Designing a minibinder against ribosomal protein uL13

The starting design is a helical minibinder of 92 residues that rests mainly on its second and third helices. Its target is the bacterial large ribosomal subunit protein uL13. All structures and binding outcomes described here are computed predictions, not measurements.

Target sequence: MKTFTATPETVTRDWFVVDADGKTLGRIATEIALRLRGKHKPEYTPHVDTGDYIIVINAEKVTVTGNKAQGKTYYSHSGFPGGIKQISFEKLQAHKPEMIIEKAVKGMLPKGPLGRAMFRKLKVYAGAEHNHAAQQPQVLDI

Starting design: GPSEEFVRLARDALRALREYAEYKKRRAEGEDRLYYGADIWYIDETLDLVDDLADEADRADIFSRIRSLARDLGVKPEVLEDLVRAYRRRYQ

Here is the predicted structure of the unmutated complex.
């Protein structure tokens, strides 16, 4: 049986664009995290970042299921003065939809340096345009 | 190099925007305080990313975040430049 193991020298990374318009947050975040970690690849190795770059567009149009539009809340963790108040999914998405995707995906990635490297490969945009045309990203239909 | 210059400028811009957002938050009431709080949180997340930039795509992402934050805070580009200069004078 042949074991396939990635090394930093053998990793190749692709660029993908995911359109969040009409997609459910939980499902899309799970798929994005899988690809950022590289778990979808046969060369996946727990200690090496084998993941791809993921561009998300139309983050302002991502949806949630059930009562989560008002029931899902978000907190500040930066330690800023004046106390921390909750903000609902509905209000946060109207103000900064990029945070919605970023927080969901970040929660599914490892802590520490490896997870930060994976998270850095995520590029989120509120509207339909992004700044990565030079990378010639492929459309990922999920 | 140019990457180091970008990192310094980006960090200064984010910190100047953070100071401005904190000022606006202290003067705000009700729901506006929540929106400024979210902006501050996003600034702090972006500052974490600035420390580990690897390539031009990362820099493009940071630049997009700064423009989005400035827009959300009602800070025009020429005003952002003034805010950065004022921040630098206090801490340089």
């Amino acid at each position: 049986m042949k074991t396939f193991t990635a090394t930093p020298e053998t990793v190749t990374r692709d660029w993908f664009v995911v359109d969040a318009d009409g997609k459910t947050l939980g499902r899309i975040a799970t798929e994005i995290a899988l690809r950022l970690r590289g778990k979808h690849k046969p060369e996946y190795t727990p200690h090496v970042d084998t993941g791809d770059y993921i561009i998300v567009i139309n983050a302002e149009k991502v949806t949630v299921t059930g009562n989560k539009a008002q029931g899902k809340t978000y907190y500040s963790h930066s330690g800023f003065p004046g106390g921390i108040k909750q903000i609902s999914f509905e209000k946060l998405q109207a103000h900064k939809p990029e945070m919605i995707i970023e927080k969901a995906v970040k929660g599914m990635l490892p802590k520490g340096p490896l997870g930060r490297a994976m998270f850095r490969k995520l590029k989120v945009y509120a509207g339909a345009e992004h700044n990565h045309a030079a990378q010639q990203p492929q459309v990922l239909d999920i | 190099g140019p990457s180091e210059e970008f990192v310094r400028l980006a960090r200064d811009a984010l910190r100047a925007l953070r100071e401005y957002a904190e000022y606006k938050k202290r003067r705000a009431e009700g729901e506006d305080r929540l929106y400024y709080g979210a902006d501050i949180w996003y600034i702090d997340e972006t500052l974490d990313l600035v420390d580990d930039l690897a390539d031009e795509a990362d820099r493009a992402d940071i630049f997009s975040r700064i423009r989005s934050l400035a827009r959300d805070l009602g800070v025009k580009p020429e005003v952002l430049e003034d805010l950065v200069r004022a921040y630098r004078r206090r801490y340089q």

The binder's second helix runs from the target's Ile87 and Lys91, past His95 and Met99, to Lys106 and Arg120. The third helix reaches from the target's Trp15 and Lys123 back to Glu102 and Lys96. Much of this surface is positively charged, and the binder meets it with a mix of acidic and aromatic side chains. Each variant below makes one or more swaps in the binder and is compared with the baseline, the best design up to that point.

What does Tyr35Leu do in the second helix?

Result: The swap is computed to be favorable, and Leu35 enters the baseline. Leucine lies against the target's Ile87, Lys91 and His95, just as tyrosine does, while a few contacts elsewhere disappear, including the hydrogen bond from binder Tyr42 to target Glu102. A smaller side chain may fit here more easily, but the contacts alone do not explain the gain.

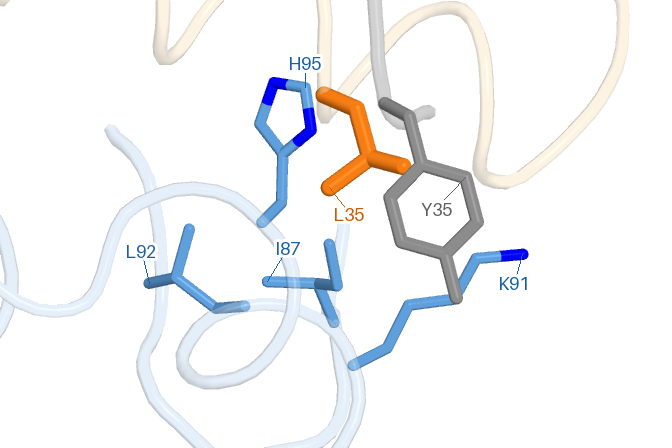
Tyr35Leu, with the old side chain in gray, the new one in orange, and the target's Ile87, Lys91, Leu92 and His95 in blue. Here and below, any dashes link polar atoms that lie close in one sampled model; the discussion ignores those that don't recur across predictions.

Farther along that helix, how does Leu49Asn fare?

Result: This variant is computed to be unfavorable, so Leu49 stays. Both side chains touch the target's Arg120, but the nearby salt bridge from binder Asp52 to target Arg116 is lost. The hydrocarbon stretch of an arginine may suit a nonpolar neighbor better than a polar amide.

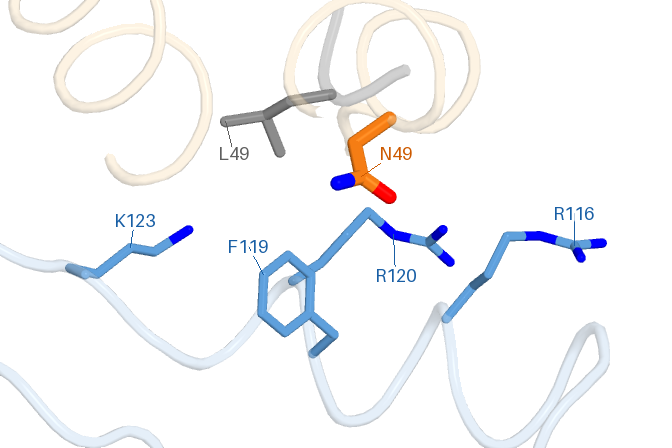
Leu49Asn beside the target's Arg116, Phe119, Arg120 and Lys123.

What if the neighboring acid becomes aromatic, as in Asp48Tyr?

Result: The prediction is essentially unchanged, and Asp48 remains. Aspartate only grazes the target's Arg116, whereas tyrosine rests against it. Binder Asp58 gains contact with target Arg120, but binder Asp52 loses its packing there and its salt bridge to Arg116, so gains and losses may cancel.

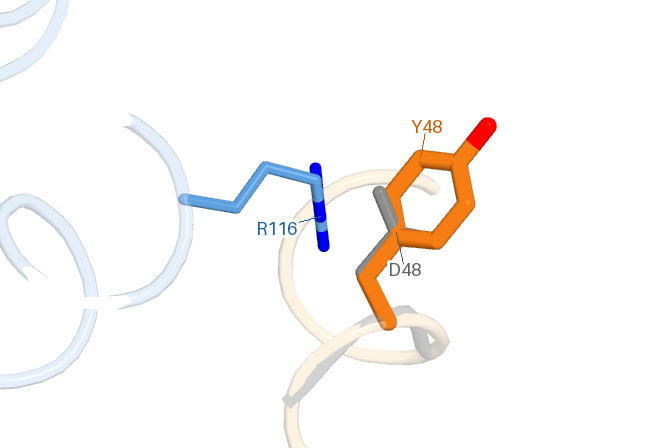
Asp48Tyr next to the target's Arg116.

How does a charge reversal early in the second helix, Glu31Arg, turn out?

Result: It is computed to be unfavorable and is dropped. Glutamate forms a salt bridge with the target's Lys91, while arginine finds no lasting partner. A positive charge near that lysine is a plausible cost, and the hydrogen bonds regained by binder Tyr42 and Asp52 apparently do not make up for it.

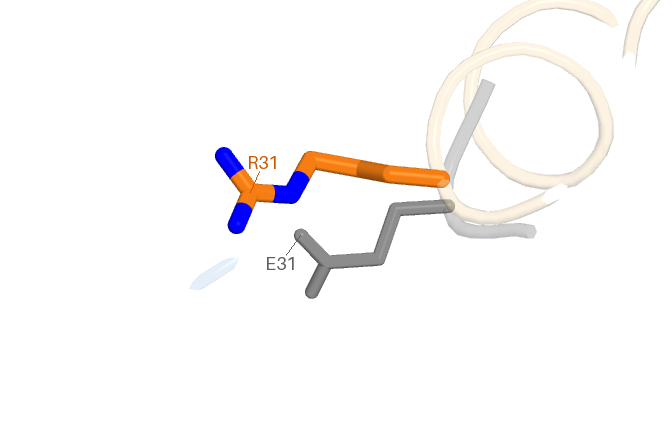
Glu31Arg, with the old binder laid onto the new pose and no target residue close enough to be drawn.

In the third helix, what comes of Asp61Tyr?

Result: The change is computed to be favorable, and Tyr61 joins Leu35 in the baseline. Aspartate makes a salt bridge with the target's Lys123. Tyrosine gives that up, lies against Lys123 and Tyr125, and hydrogen bonds to Glu102 and the backbone of Val124. A broad ring tipped with a hydroxyl probably suits this target strand because it offers packing and hydrogen bonding together.

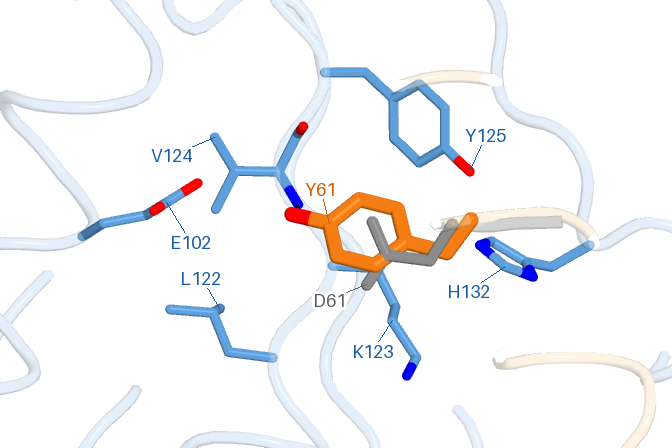
Asp61Tyr among the target's Glu102, Lys123, Val124 and Tyr125.

What happens when position 35 becomes smaller and polar, with Leu35Ser?

Result: The swap is computed to be neutral, and leucine is retained. In this baseline Leu35 leans on the target's His95. Serine keeps that contact and adds a backbone hydrogen bond with it. Since serine does about as well, the earlier gain may owe more to removing tyrosine's bulk than to leucine's nonpolar character.

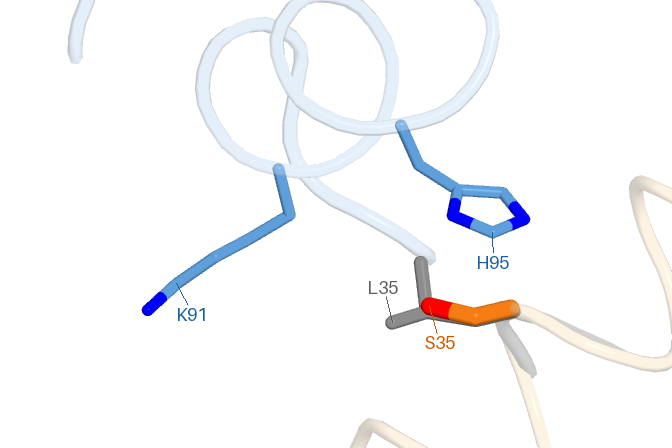
Leu35Ser near the target's Lys91 and His95.

How does Lys25Arg + Glu45Gln, spanning the first and second helices, compare?

Result: The pair comes out level with the baseline, and neither swap is kept. Position 25 has no stable contact with the target as either lysine or arginine. At position 45, a salt bridge to the target's Lys106 becomes a hydrogen bond, which suggests that an uncharged partner is enough.

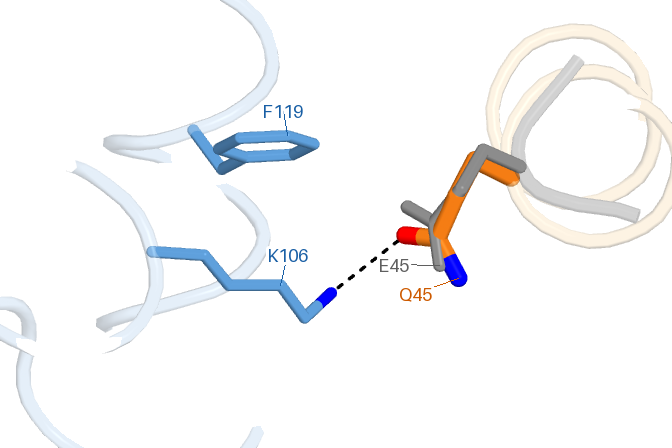
Glu45Gln with the target's Lys106 and Phe119.

And what about a shorter amide on its own, Glu45Asn?

Result: The computed effect is again neutral, so Glu45 stays. Asparagine also hydrogen bonds to the target's Lys106 in place of the salt bridge. Neither the charge nor the full length of glutamate seems necessary here.

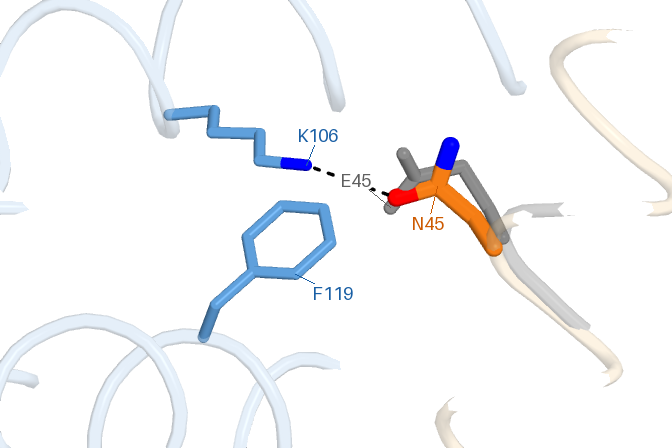
Glu45Asn with the target's Lys106 and Phe119.

What follows from lengthening an acid in the third helix, Asp72Glu?

Result: Predicted binding hardly moves, and the swap is set aside. Aspartate forms a salt bridge with the target's Lys96. Glutamate instead lies along His95 and Lys96 and hydrogen bonds to the histidine, apparently an even trade.

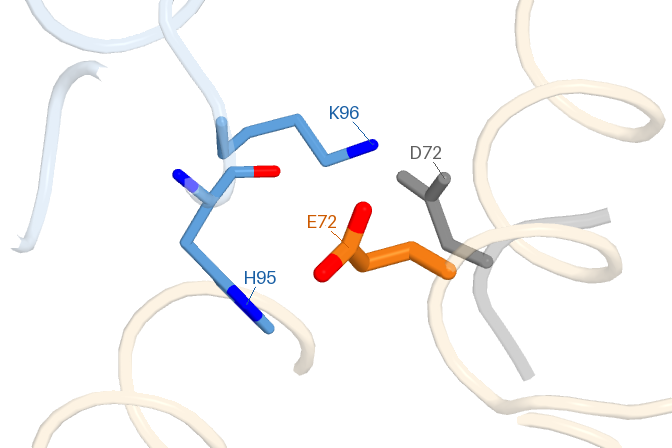
Asp72Glu beside the target's His95 and Lys96.

What does Ala60His do, earlier in the same helix?

Result: This variant is computed to be neutral, and Ala60 remains. Alanine scarcely reaches Asn131 in a target loop, while histidine settles against it. The added contact brings no evident benefit, perhaps because it lies at the rim of the interface.

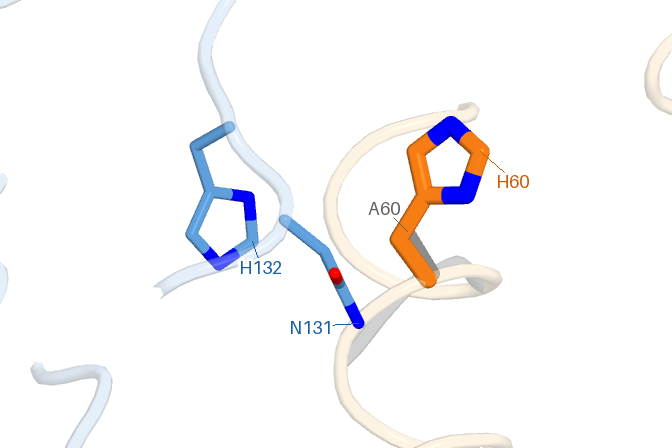
Ala60His near the target's Asn131 and His132.

How does the design respond to Asp58Ser, which removes a charge from the third helix?

Result: The outcome is about the same, leaving Asp58 in place. Serine loses the salt bridge to the target's Lys123 and makes no regular contact of its own. Elsewhere, binder Tyr42 engages target Glu102, while binder Leu34 parts from target Ile87. The bridge appears dispensable, or these shifts offset its loss.

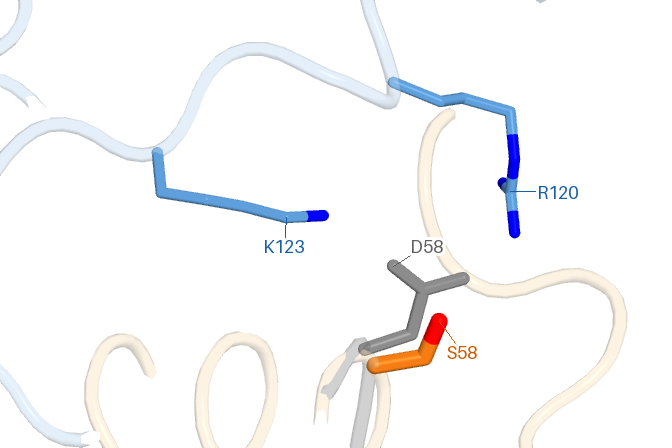
Asp58Ser with the target's Arg120 and Lys123.

What is the effect of Ala70Met + Asp72Ser, both in the third helix?

Result: Together they are computed to be favorable, and both pass into the baseline. Position 70 has no lasting target contact before or after. Ser72 replaces the salt bridge to the target's Lys96 with a hydrogen bond and nestles against His95 and Lys96. The second helix gains as well: binder Glu31 meets target Ile87, binder Leu35 meets target Leu92, and binder Asp32 forms a salt bridge with target Lys91. This end of the binder may sit more snugly, but neither swap can be credited alone.

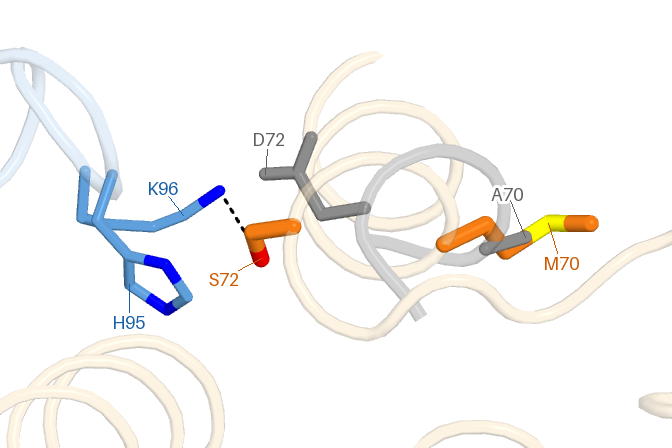
Ala70Met + Asp72Ser, shown with the target's His95 and Lys96.

Back in the second helix, how does Asp32Phe fare?

Result: It is computed to be neutral and is not adopted. Phenylalanine gives up the new salt bridge to the target's Lys91 and finds nothing steady in return. That bridge alone is therefore unlikely to explain the previous gain.

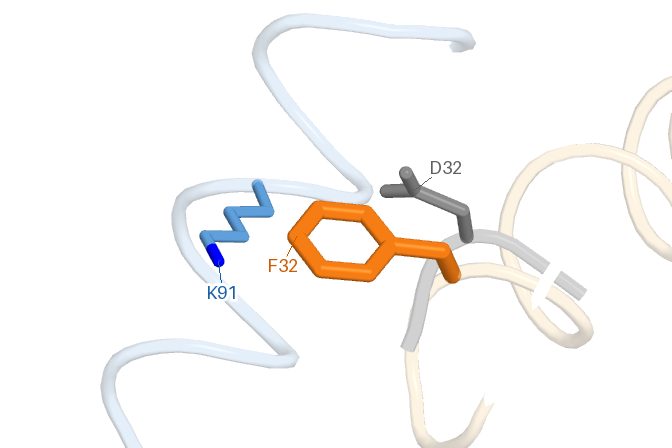
Asp32Phe near the target's Lys91.

What if the acid next door becomes an amide, through Glu31Gln?

Result: The prediction holds level, and Glu31 is kept. Glutamine loses the salt bridge to the target's Lys91, stays against Ile87 and hydrogen bonds to the backbone of Gln86. Binder Ser64 also gains contact with target Tyr125. Unlike arginine, glutamine keeps position 31 engaged without adding positive charge, which may explain why it is tolerated, although the two are tested on different baselines.

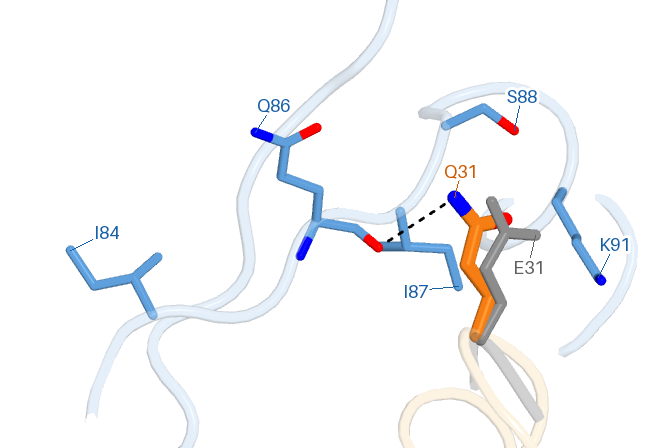
Glu31Gln among the target's Gln86, Ile87, Ser88 and Lys91.

What does trimming position 45 further, with Glu45Ser, produce?

Result: No clear change is computed, and the baseline stands. Serine lets go of the target's Lys106 and only brushes Glu102 and Phe119, while binder Ala60 gains a backbone hydrogen bond with target Asn131. Taken with the amide variants, this suggests that the link to Lys106 contributes little.

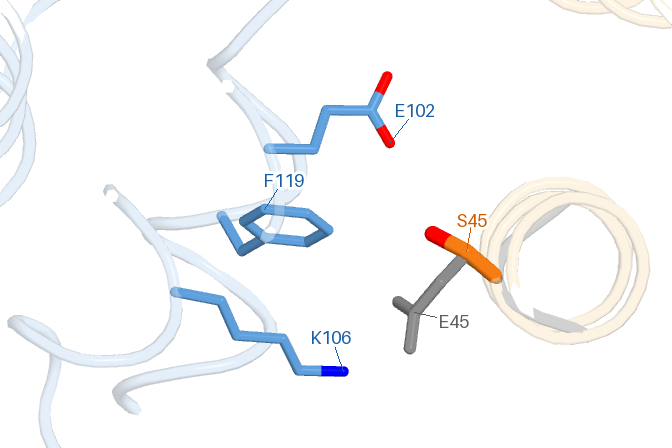
Glu45Ser with the target's Glu102, Lys106 and Phe119.

How does a larger ring at position 32, Asp32Trp, compare with the baseline?

Result: The swap is computed to be neutral, so Asp32 stays. Tryptophan exchanges the salt bridge to the target's Lys91 for contact with His95. Binder Leu35 meanwhile loses touch with target Lys91, and binder Ala57 with target Trp15, so the ring seems to redistribute contact without improving the fit.

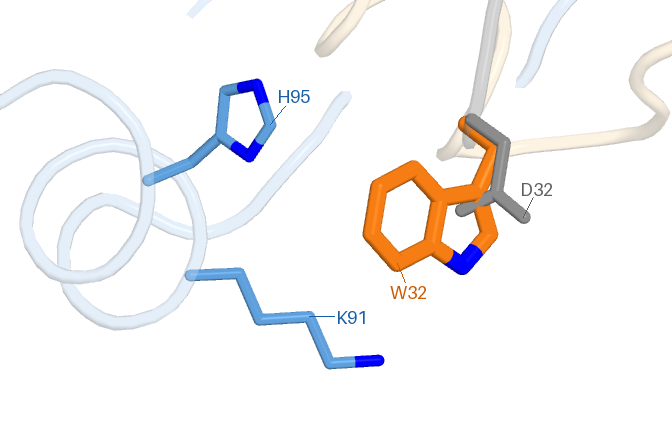
Asp32Trp beside the target's Lys91 and His95.

What happens with Asp39Ile + Leu69Arg, in the second and third helices?

Result: This pair is computed to be strongly unfavorable and is discarded. In the baseline, Asp39 touches and hydrogen bonds to the target's His95, and Leu69 just skims Lys96. The variant cannot be placed reliably on the target, so its contacts cannot be read. Isoleucine's side chain cannot hydrogen bond, and arginine may bring positive charge near Lys96. Either or both could be responsible.

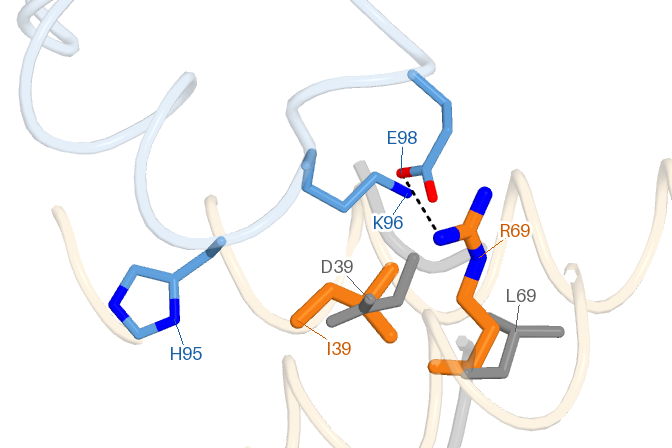
Asp39Ile + Leu69Arg, shown with the target's His95, Lys96 and Glu98.

Across the same two helices, what does Asp39Thr + Arg65Glu do?

Result: The combination is computed to be unfavorable by a wide margin, and neither swap is kept. Threonine preserves the hydrogen bond to the target's His95, though not the packing. Arg65 pairs with target Glu102, whereas Glu65 bridges to Lys96 but sits close to the negative Glu98 and Glu102. Binder Glu31 also trades its bridge to target Lys91 for hydrogen bonds to Ser88. Repulsion at position 65 is a likely cause, but the loss of Asp39, shared with the previous variant, may matter too.

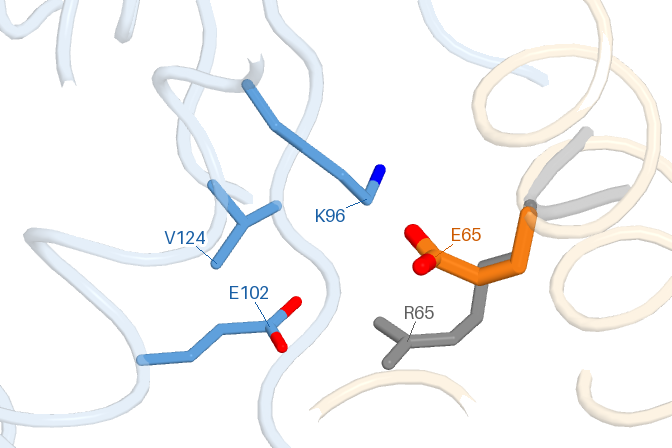
Arg65Glu among the target's Lys96, Glu102 and Val124.

How does Trp41Tyr + Ser68His, again in the second and third helices, turn out?

Result: The variant is computed to be unfavorable, so Trp41 and Ser68 remain. Tryptophan covers the target's Met99, Glu102 and Lys103, and tyrosine exchanges the Glu102 contact for one with His77. Histidine at position 68 keeps serine's hydrogen bond to target Glu98 but touches Lys96 without hydrogen bonding to it. Binder Asp39 gains a salt bridge to that lysine, while contacts with target Ile87 and Lys91 fall away. The smaller ring, the bulkier residue at 68, or both may unsettle the fit.

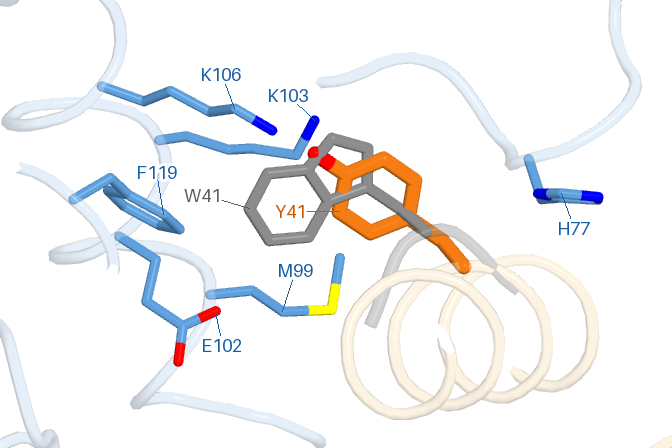
Trp41Tyr with the target's His77, Met99, Glu102 and Lys103.

The best design overall carries Tyr35Leu + Asp61Tyr + Ala70Met + Asp72Ser. It is computed to be far more favorable than the start, and its interface is predicted with confidence.

Final design: GPSEEFVRLARDALRALREYAEYKKRRAEGEDRLLYGADIWYIDETLDLVDDLADEADRAYIFSRIRSLMRSLGVKPEVLEDLVRAYRRRYQ

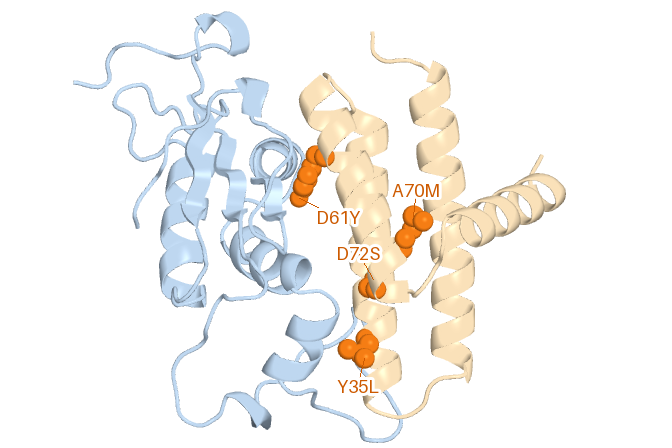
The whole final complex, with the target in pale blue, the binder in pale orange and the side chains that differ from the start as orange spheres.

What, then, does this target want from a binder? Along the binder's second helix, the predictions favor an acid or amide at 31 near target Ile87 and Lys91, something smaller than tyrosine at 35 against target His95, and leucine over asparagine at 49 beside target Arg120. Along the third, they favor tyrosine at 61 on the target strand from Lys123 to Tyr125, and a small serine at 72 by target His95 and Lys96, together with methionine at 70.

The predictions also favor keeping the binder's Asp39 on target His95, Trp41 over target Met99 and Lys103, Arg65 paired with target Glu102, and Ser68 hydrogen bonded to target Lys96 and Glu98, though this evidence comes only from paired swaps. They argue against arginine at 31 and, with the same caution about pairs, against arginine at 69 or an acid at 65. Binder positions 32, 45, 48, 58 and 60 accept the swaps tried without benefit. Although this surface is rich in lysine and arginine, several salt bridges appear expendable, and the predictions favor close fit and well-placed hydrogen bonds over negative charge for its own sake.